Q: How does a binder grip a site where greasy helical side chains lie beside charged residues and a loop with backbone to hydrogen-bond? The target is an HTH crp-type domain-containing protein from Pyrodictium, possibly one domain of it, and the design is a 92-residue minibinder.

Target: MRIDVSRLASTLLTLGYIYVTVDQLAYILGVSTRTAGRILAEMARRGLARRWSRRAYKLELPSRYEVSG

Starting design: SRALIREFLRRFARLVKAFISGDPSDVRNYREFQKFIRDNGFMDGLKELQEFVEKNESDDEESILEFLRLVYRFLMSQGVSPSEIPKELPQQ

In silico complex, binder last:
């Protein structure tokens, strides 16, 4: 399955997922933990997430303009 | 209205999956879900979602995201937990 990483990050944030683990994302998407880890690493490379702890990433808005707060 | 909520969940999961995949079917799924809401919009708590569906003519990324947010809020208001959202419906 092809994943648009920017759309995934936006969707997760829109739904209130601020912290996401590799295991959580693997469950949500129905993919292996290896694939979920690659997706989260790609989000981090694009500035859409950053590593929060050993197995969790904090999702971050790519711009201050996407949330009206 | 358990059957209706289940149908909302199914359509929500399908749209999310198409949207995050960049699949062109995301717009079709979006419009079909809007039609479903128009056809079945009798439940308490749907007013905001129905107003969005009636007023919003755009199918761009921002519109689909706002729609997803409103559907999610509706599902939460109906007692659906996040763990009950179907994780994905793999395209065969």
């Amino acid at each position: 399955m092809r994943i648009d990483v920017s759309r995934l990050a936006s969707t997760l944030l829109t739904l209130g997922y601020i912290y996401v683990t590799v295991d959580q994302l693997a469950y949500i998407l129905g993919v292996s933990t290896r694939t979920a880890g690659r997706i989260l690493a790609e989000m981090a490379r694009r500035g859409l997430a950053r590593r929060w702890s050993r197995r969790a990433y904090k999702l971050e808005l790519p711009s201050r303009y996407e949330v009206s707060g | 209205s358990r059957a209706l909520i289940r149908e909302f969940l199914r359509r929500f999961a399908r749209l999310v999956k198409a949207f995050i995949s960049g699949d062109p079917s995301d717009v079709r799924n979006y419009r079909e879900f809007q039609k479903f809401i128009r056809d079945n919009g009798f439940m308490d708590g749907l007013k905001e979602l129905q107003e969005f569906v009636e007023k919003n003519e755009s199918d761009d990324e921002e519109s689909i995201l706002e729609f997803l947010r409103l559907v999610y809020r509706f599902l939460m208001s109906q007692g659906v937990s996040p763990s009950e959202i179907p994780k994905e419906l793999p395209q065969q």

A: It has to cover the nonpolar surface while giving polar groups partners. At the start, binder F12, I20, L65 and Y72 cover a patch that includes target I3, L8, T11, T14 and L15. Binder D26 and E61 form salt bridges with target R7, and helix 1 hydrogen-bonds to the target's N-terminal loop. The structures are modeled, so every effect on binding is a prediction, not a measurement.

Q: Is K17I+F19Y+G22R a gain-of-affinity combination?

A: Yes, predicted affinity improves, and this becomes the working design. In helix 1, I17 reaches target M1 and L29, where lysine had no steady partner. Y19 keeps phenylalanine's packing and backbone hydrogen bond with target R7. In the following loop, R22 gains a salt bridge to target D4, though it lies against the like-charged R7. The pose shifts, costing binder D26 its salt bridge and F12 its packing on target L15. No single substitution can take the credit.

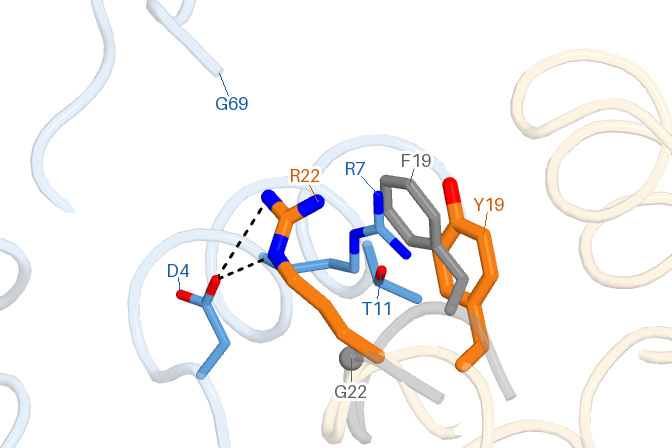
F19Y and G22R near target D4, R7 and T11, with old side chains gray, new ones orange and target residues blue. The close-ups each come from a single predicted structure, whose polar contacts are dashed; the description keeps to bonds found in a majority of the models.

Q: Is this binder improved by P82Q?

A: It appears not; predicted binding worsens. Neither residue makes a steady target contact from this spot in helix 5. The pose moves, however, taking binder I20 off target R7 and L29 and breaking the backbone hydrogen bond between binder V80 and target Y27. Proline's rigidity may help position this segment.

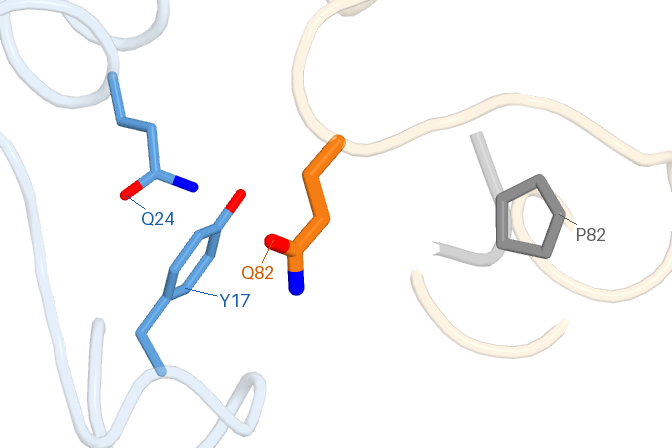
P82Q with target Y17 and Q24, the old binder laid onto the new pose.

Q: Relative to the working design, would L65F be expected to raise or lower binding?

A: Lower it, most likely, and by a lot. Leucine in helix 4 rests against target T11 and T14, whereas the phenylalanine variant cannot be placed reliably on the target. The ring may be too bulky where these helices meet.

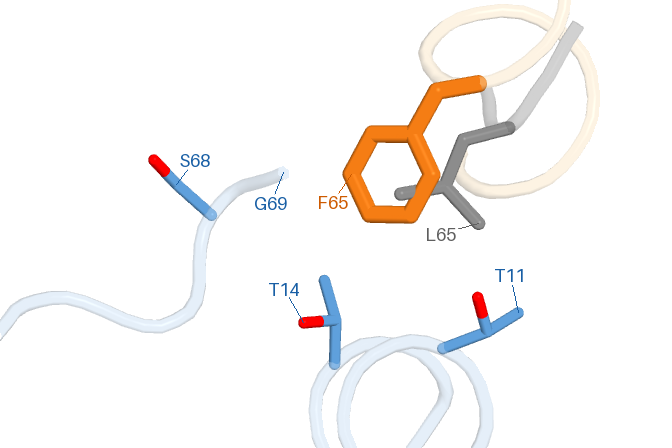
L65F with target T11 and T14.

Q: Hypothetically, would R22K make binding worse or better?

A: Neither, by prediction, so R22 stays. Lysine preserves the loop's salt bridge to target D4 and still lies against R7. A shift in pose restores binder D26's salt bridge and F12's packing, but draws I17 and I20 off target L29. Either positive side chain seems to serve.

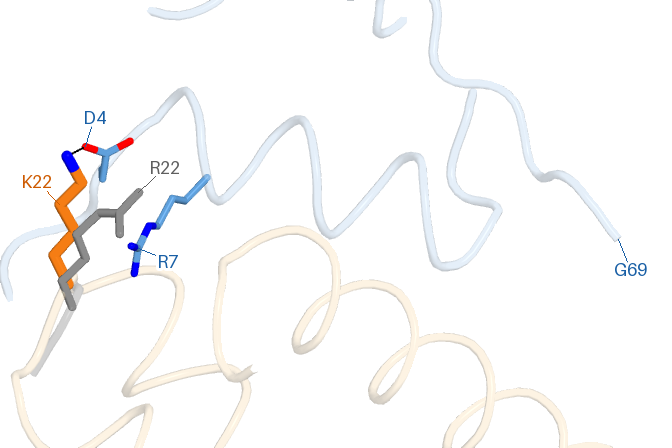
R22K with target D4 and R7.

Q: Could F12L give the binder a tighter hold on the target?

A: No, a looser hold is predicted. F12 in helix 1 only grazes target L15 and I28, and leucine has no lasting contact at all. The binder shifts and loses hydrogen bonds to target Y17 and Y27, suggesting that the ring supports the surrounding interface.

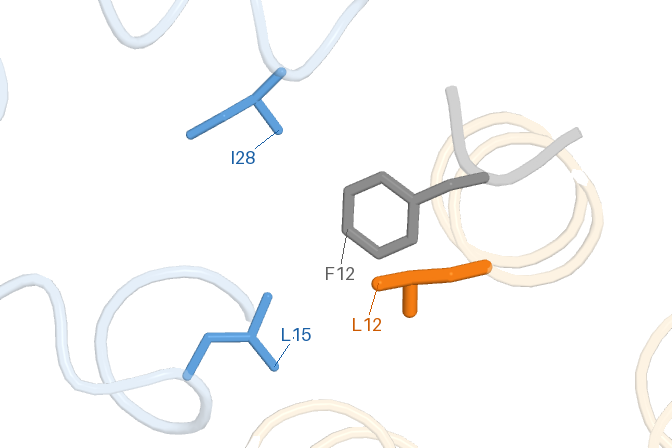
F12L with target L15 and I28.

Q: Is E88D a gain-of-affinity substitution?

A: No, computed affinity is essentially unchanged, and E88 stays. This helix 5 glutamate just brushes the target's own Y19, and the shorter aspartate has no steady partner. With the charge conserved, there seems little to lose.

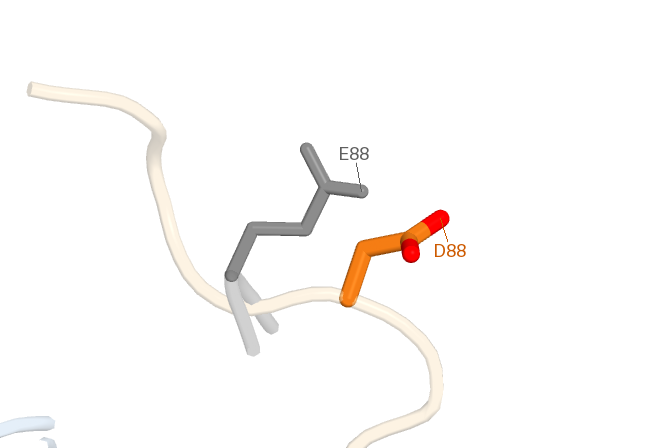
E88D, the old binder laid onto the new pose, with no target residue close enough to draw.

Q: Does I85F improve the binder?

A: It appears not; predicted binding hardly changes, so I85 remains. Isoleucine in helix 5 skims target G16 and Q24, while phenylalanine skims Y27, which loses its hydrogen bond with binder V80. The larger side chain apparently finds little to cover.

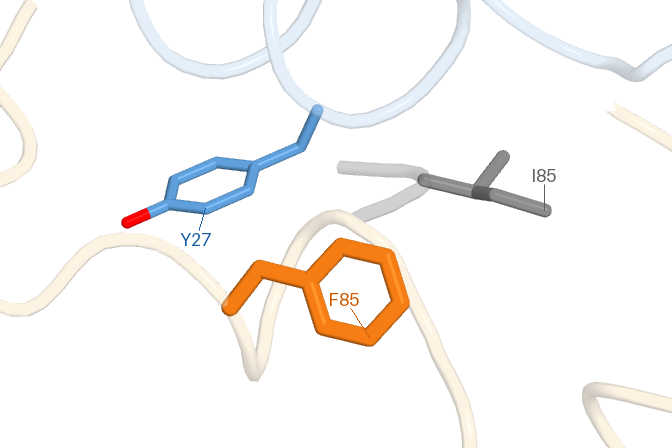
I85F with target Y27, the old binder laid onto the new pose.

Q: Would I20F+S81Q+Q91E be expected to raise or lower binding relative to the working design?

A: Lower it sharply, most likely, and no dependable bound arrangement emerges. I20 in helix 1 nestles among target I3, R7, L8 and L29, pairing its backbone with that of D4. Loop residue S81 lightly meets target Y27, and Q91 in helix 5 rests on target S53. Crowding at position 20 is a plausible cause, but the three effects cannot be separated.

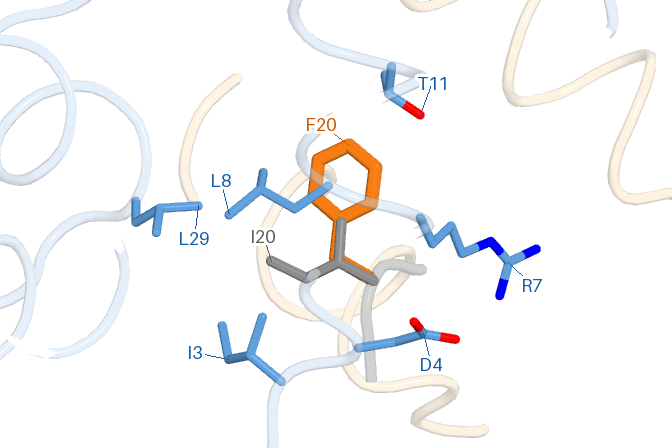
I20F with target I3, D4, R7, L8 and L29.

Q: Would Y72D make this design worse at binding or better?

A: Worse, according to the prediction. Tyrosine in helix 4 lies against target L15 and Y17 and hydrogen-bonds to Y17. Aspartate keeps both interactions with Y17 but gives up L15. Although binder R69 now meets that leucine, a small charged group is probably a poor replacement for a broad ring on this surface.

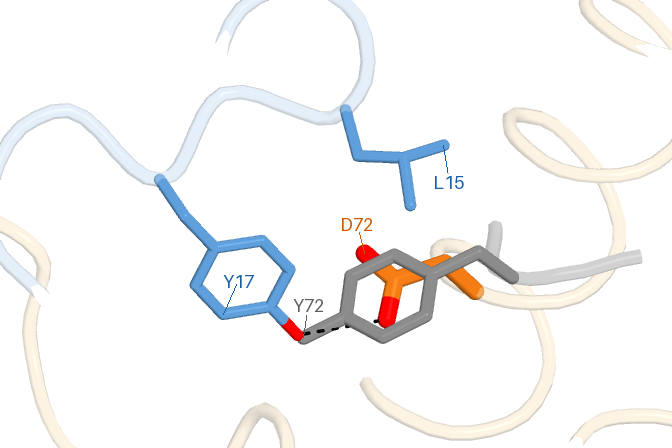
Y72D with target L15 and Y17.

Q: Could Y19D tighten the binder's hold?

A: No, the expected hold is far looser. Binder Y19 in helix 1 lies along target R7 and makes a backbone hydrogen bond to it; with aspartate, the binder's placement becomes uncertain. An acid near arginine sounds attractive, but this position seems to need the packing surface that phenylalanine and tyrosine both offer.

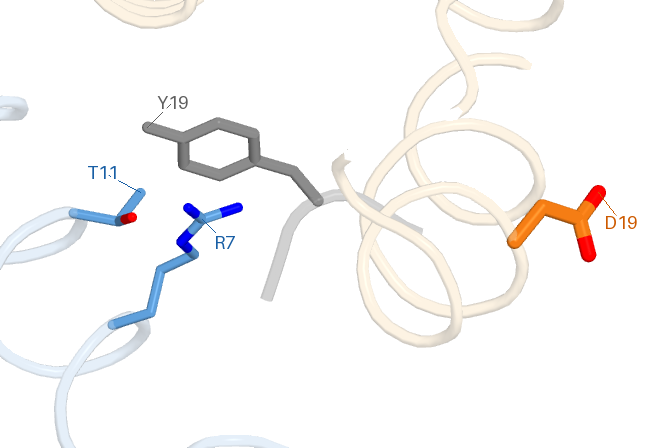
Y19D with target R7 and T11, the variant laid onto the earlier design's pose.

Q: Does E61P+Y72N+E84D bring a gain in affinity?

A: No, it reduces predicted affinity. In helix 4, proline gives up E61's salt bridge and packing with target R7. N72 contacts target L15 and hydrogen-bonds to its backbone, but abandons Y17. Position 84 in helix 5 only grazes target Q24 with either acid. Both helix 4 losses could matter, though neither is isolated here.

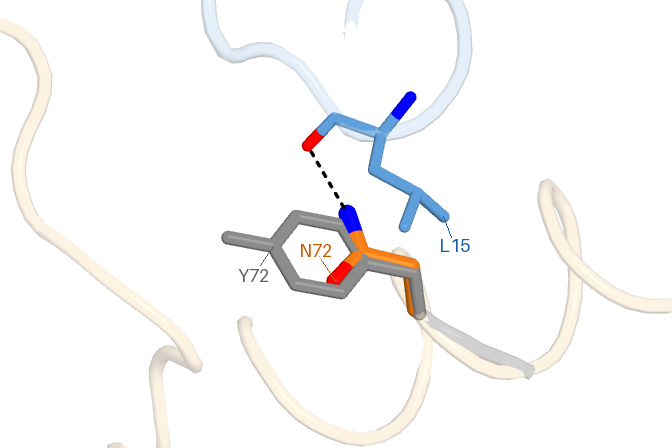
Y72N with target L15, the old binder laid onto the new pose.

Q: Is the binder improved by S21T?

A: It appears so; predicted binding strengthens, and T21 joins the working design. Serine at the end of helix 1 hydrogen-bonds to the backbone of target R2, whereas threonine packs against M1 and R2. The pose shifts, restoring binder F12's contact with target L15 and binder D26's salt bridge to R7, while I20 loses some packing. The benefit may come from the added methyl group, the repositioning, or both.

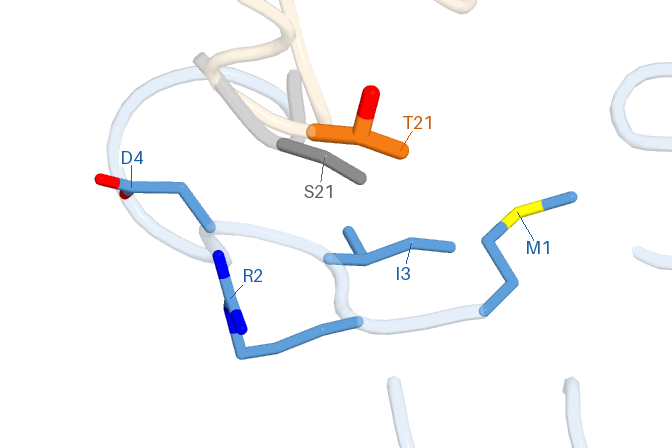
S21T with target M1, R2, I3 and D4.

Q: Relative to this working design, would P86A raise or lower binding?

A: Raise it, the prediction says, so A86 is carried forward. Proline in helix 5 has no steady partner, but alanine settles against target Y27 and I28. Binder P90 also reaches target G30, although Y72 stops packing on target Y17. Removing proline's backbone constraint may let the helix present a small nonpolar group to this patch.

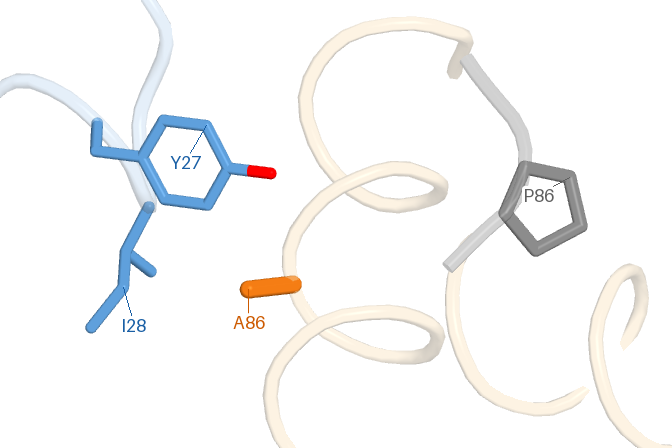
P86A with target Y27 and I28, the old binder laid onto the new pose.

Q: Hypothetically, would F12M leave binding worse or better?

A: Much worse, as modeled. Methionine packs against target L15 from helix 1 just as phenylalanine does, and binder P90 leaves target G30. Those contacts do not explain so large a drop. Since leucine also fares worse here, the ring's shape may matter to the binder's own packing.

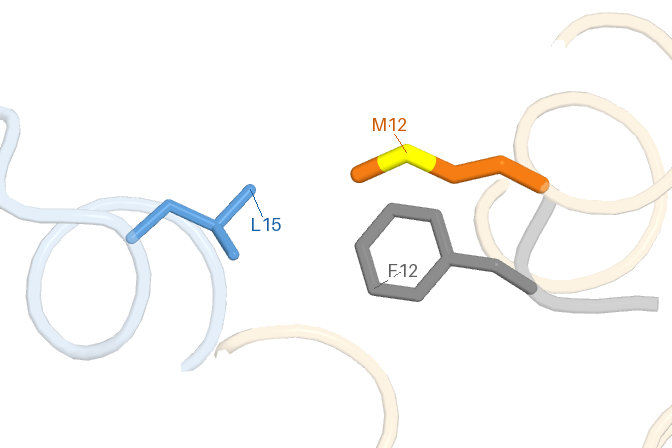
F12M with target L15.

Q: Could L89I give a tighter hold?

A: No, a much looser one is predicted. Leucine in helix 5 merely brushes target I28, while isoleucine packs against it, and binder P90 loses target G30. Branching next to the backbone may disturb this segment, though the contacts leave the size of the loss unexplained.

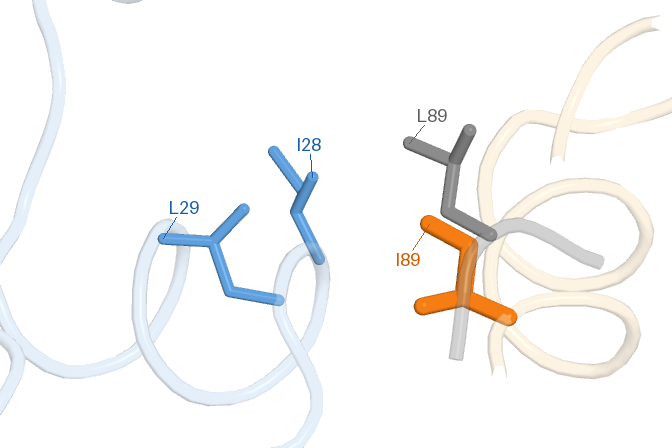
L89I with target I28 and L29.

Q: Is K87R a gain-of-affinity substitution?

A: No, predicted affinity stays about the same, so K87 is kept. Both positive side chains make only glancing contact with target Y27 from helix 5. Binder I20 picks up packing on target I3, without evident benefit.

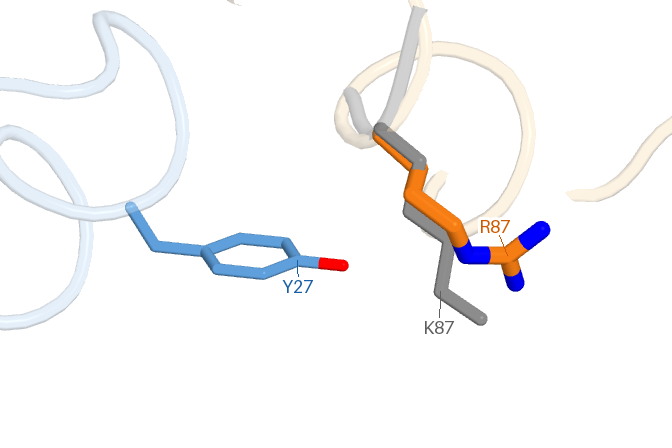
K87R with target Y27.

Q: Which design comes out best overall?

A: The one carrying K17I+F19Y+S21T+G22R+P86A. It is predicted to bind far better than the starting design, and its interface is modeled with confidence.

Final design: SRALIREFLRRFARLVIAYITRDPSDVRNYREFQKFIRDNGFMDGLKELQEFVEKNESDDEESILEFLRLVYRFLMSQGVSPSEIAKELPQQ

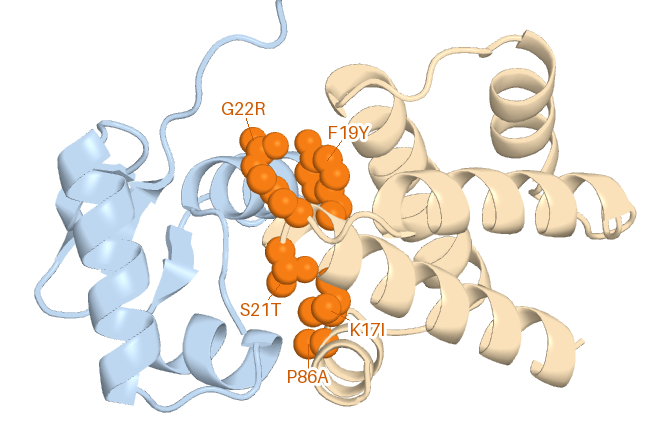
The final complex, with the target pale blue, the binder pale orange and side chains that differ from the start as orange spheres.

Q: What does this target want from a binder?

A: The predictions favor surrounding target R7 with an aromatic ring at binder position 19 and acids at 26 and 61, while arginine or lysine at 22 pairs with target D4. Along the target's N-terminal stretch, they favor isoleucine at 20, against L8 and backbone-bonded to D4, and threonine at 21, against M1.

On the target's helices, they favor leucine at binder position 65 against S10, T11 and T14, aromatic rings at 12 and 72 against L15, and alanine at 86 against Y27 and I28. Binder P82 and L89 look worth keeping despite little direct contact.

They disfavor aspartate at 19 or 72, leucine or methionine at 12, isoleucine at 89, and a bulky ring at 65 or possibly 20. Charge-preserving substitutions at the rim, at 87 and 88, are expected to add little.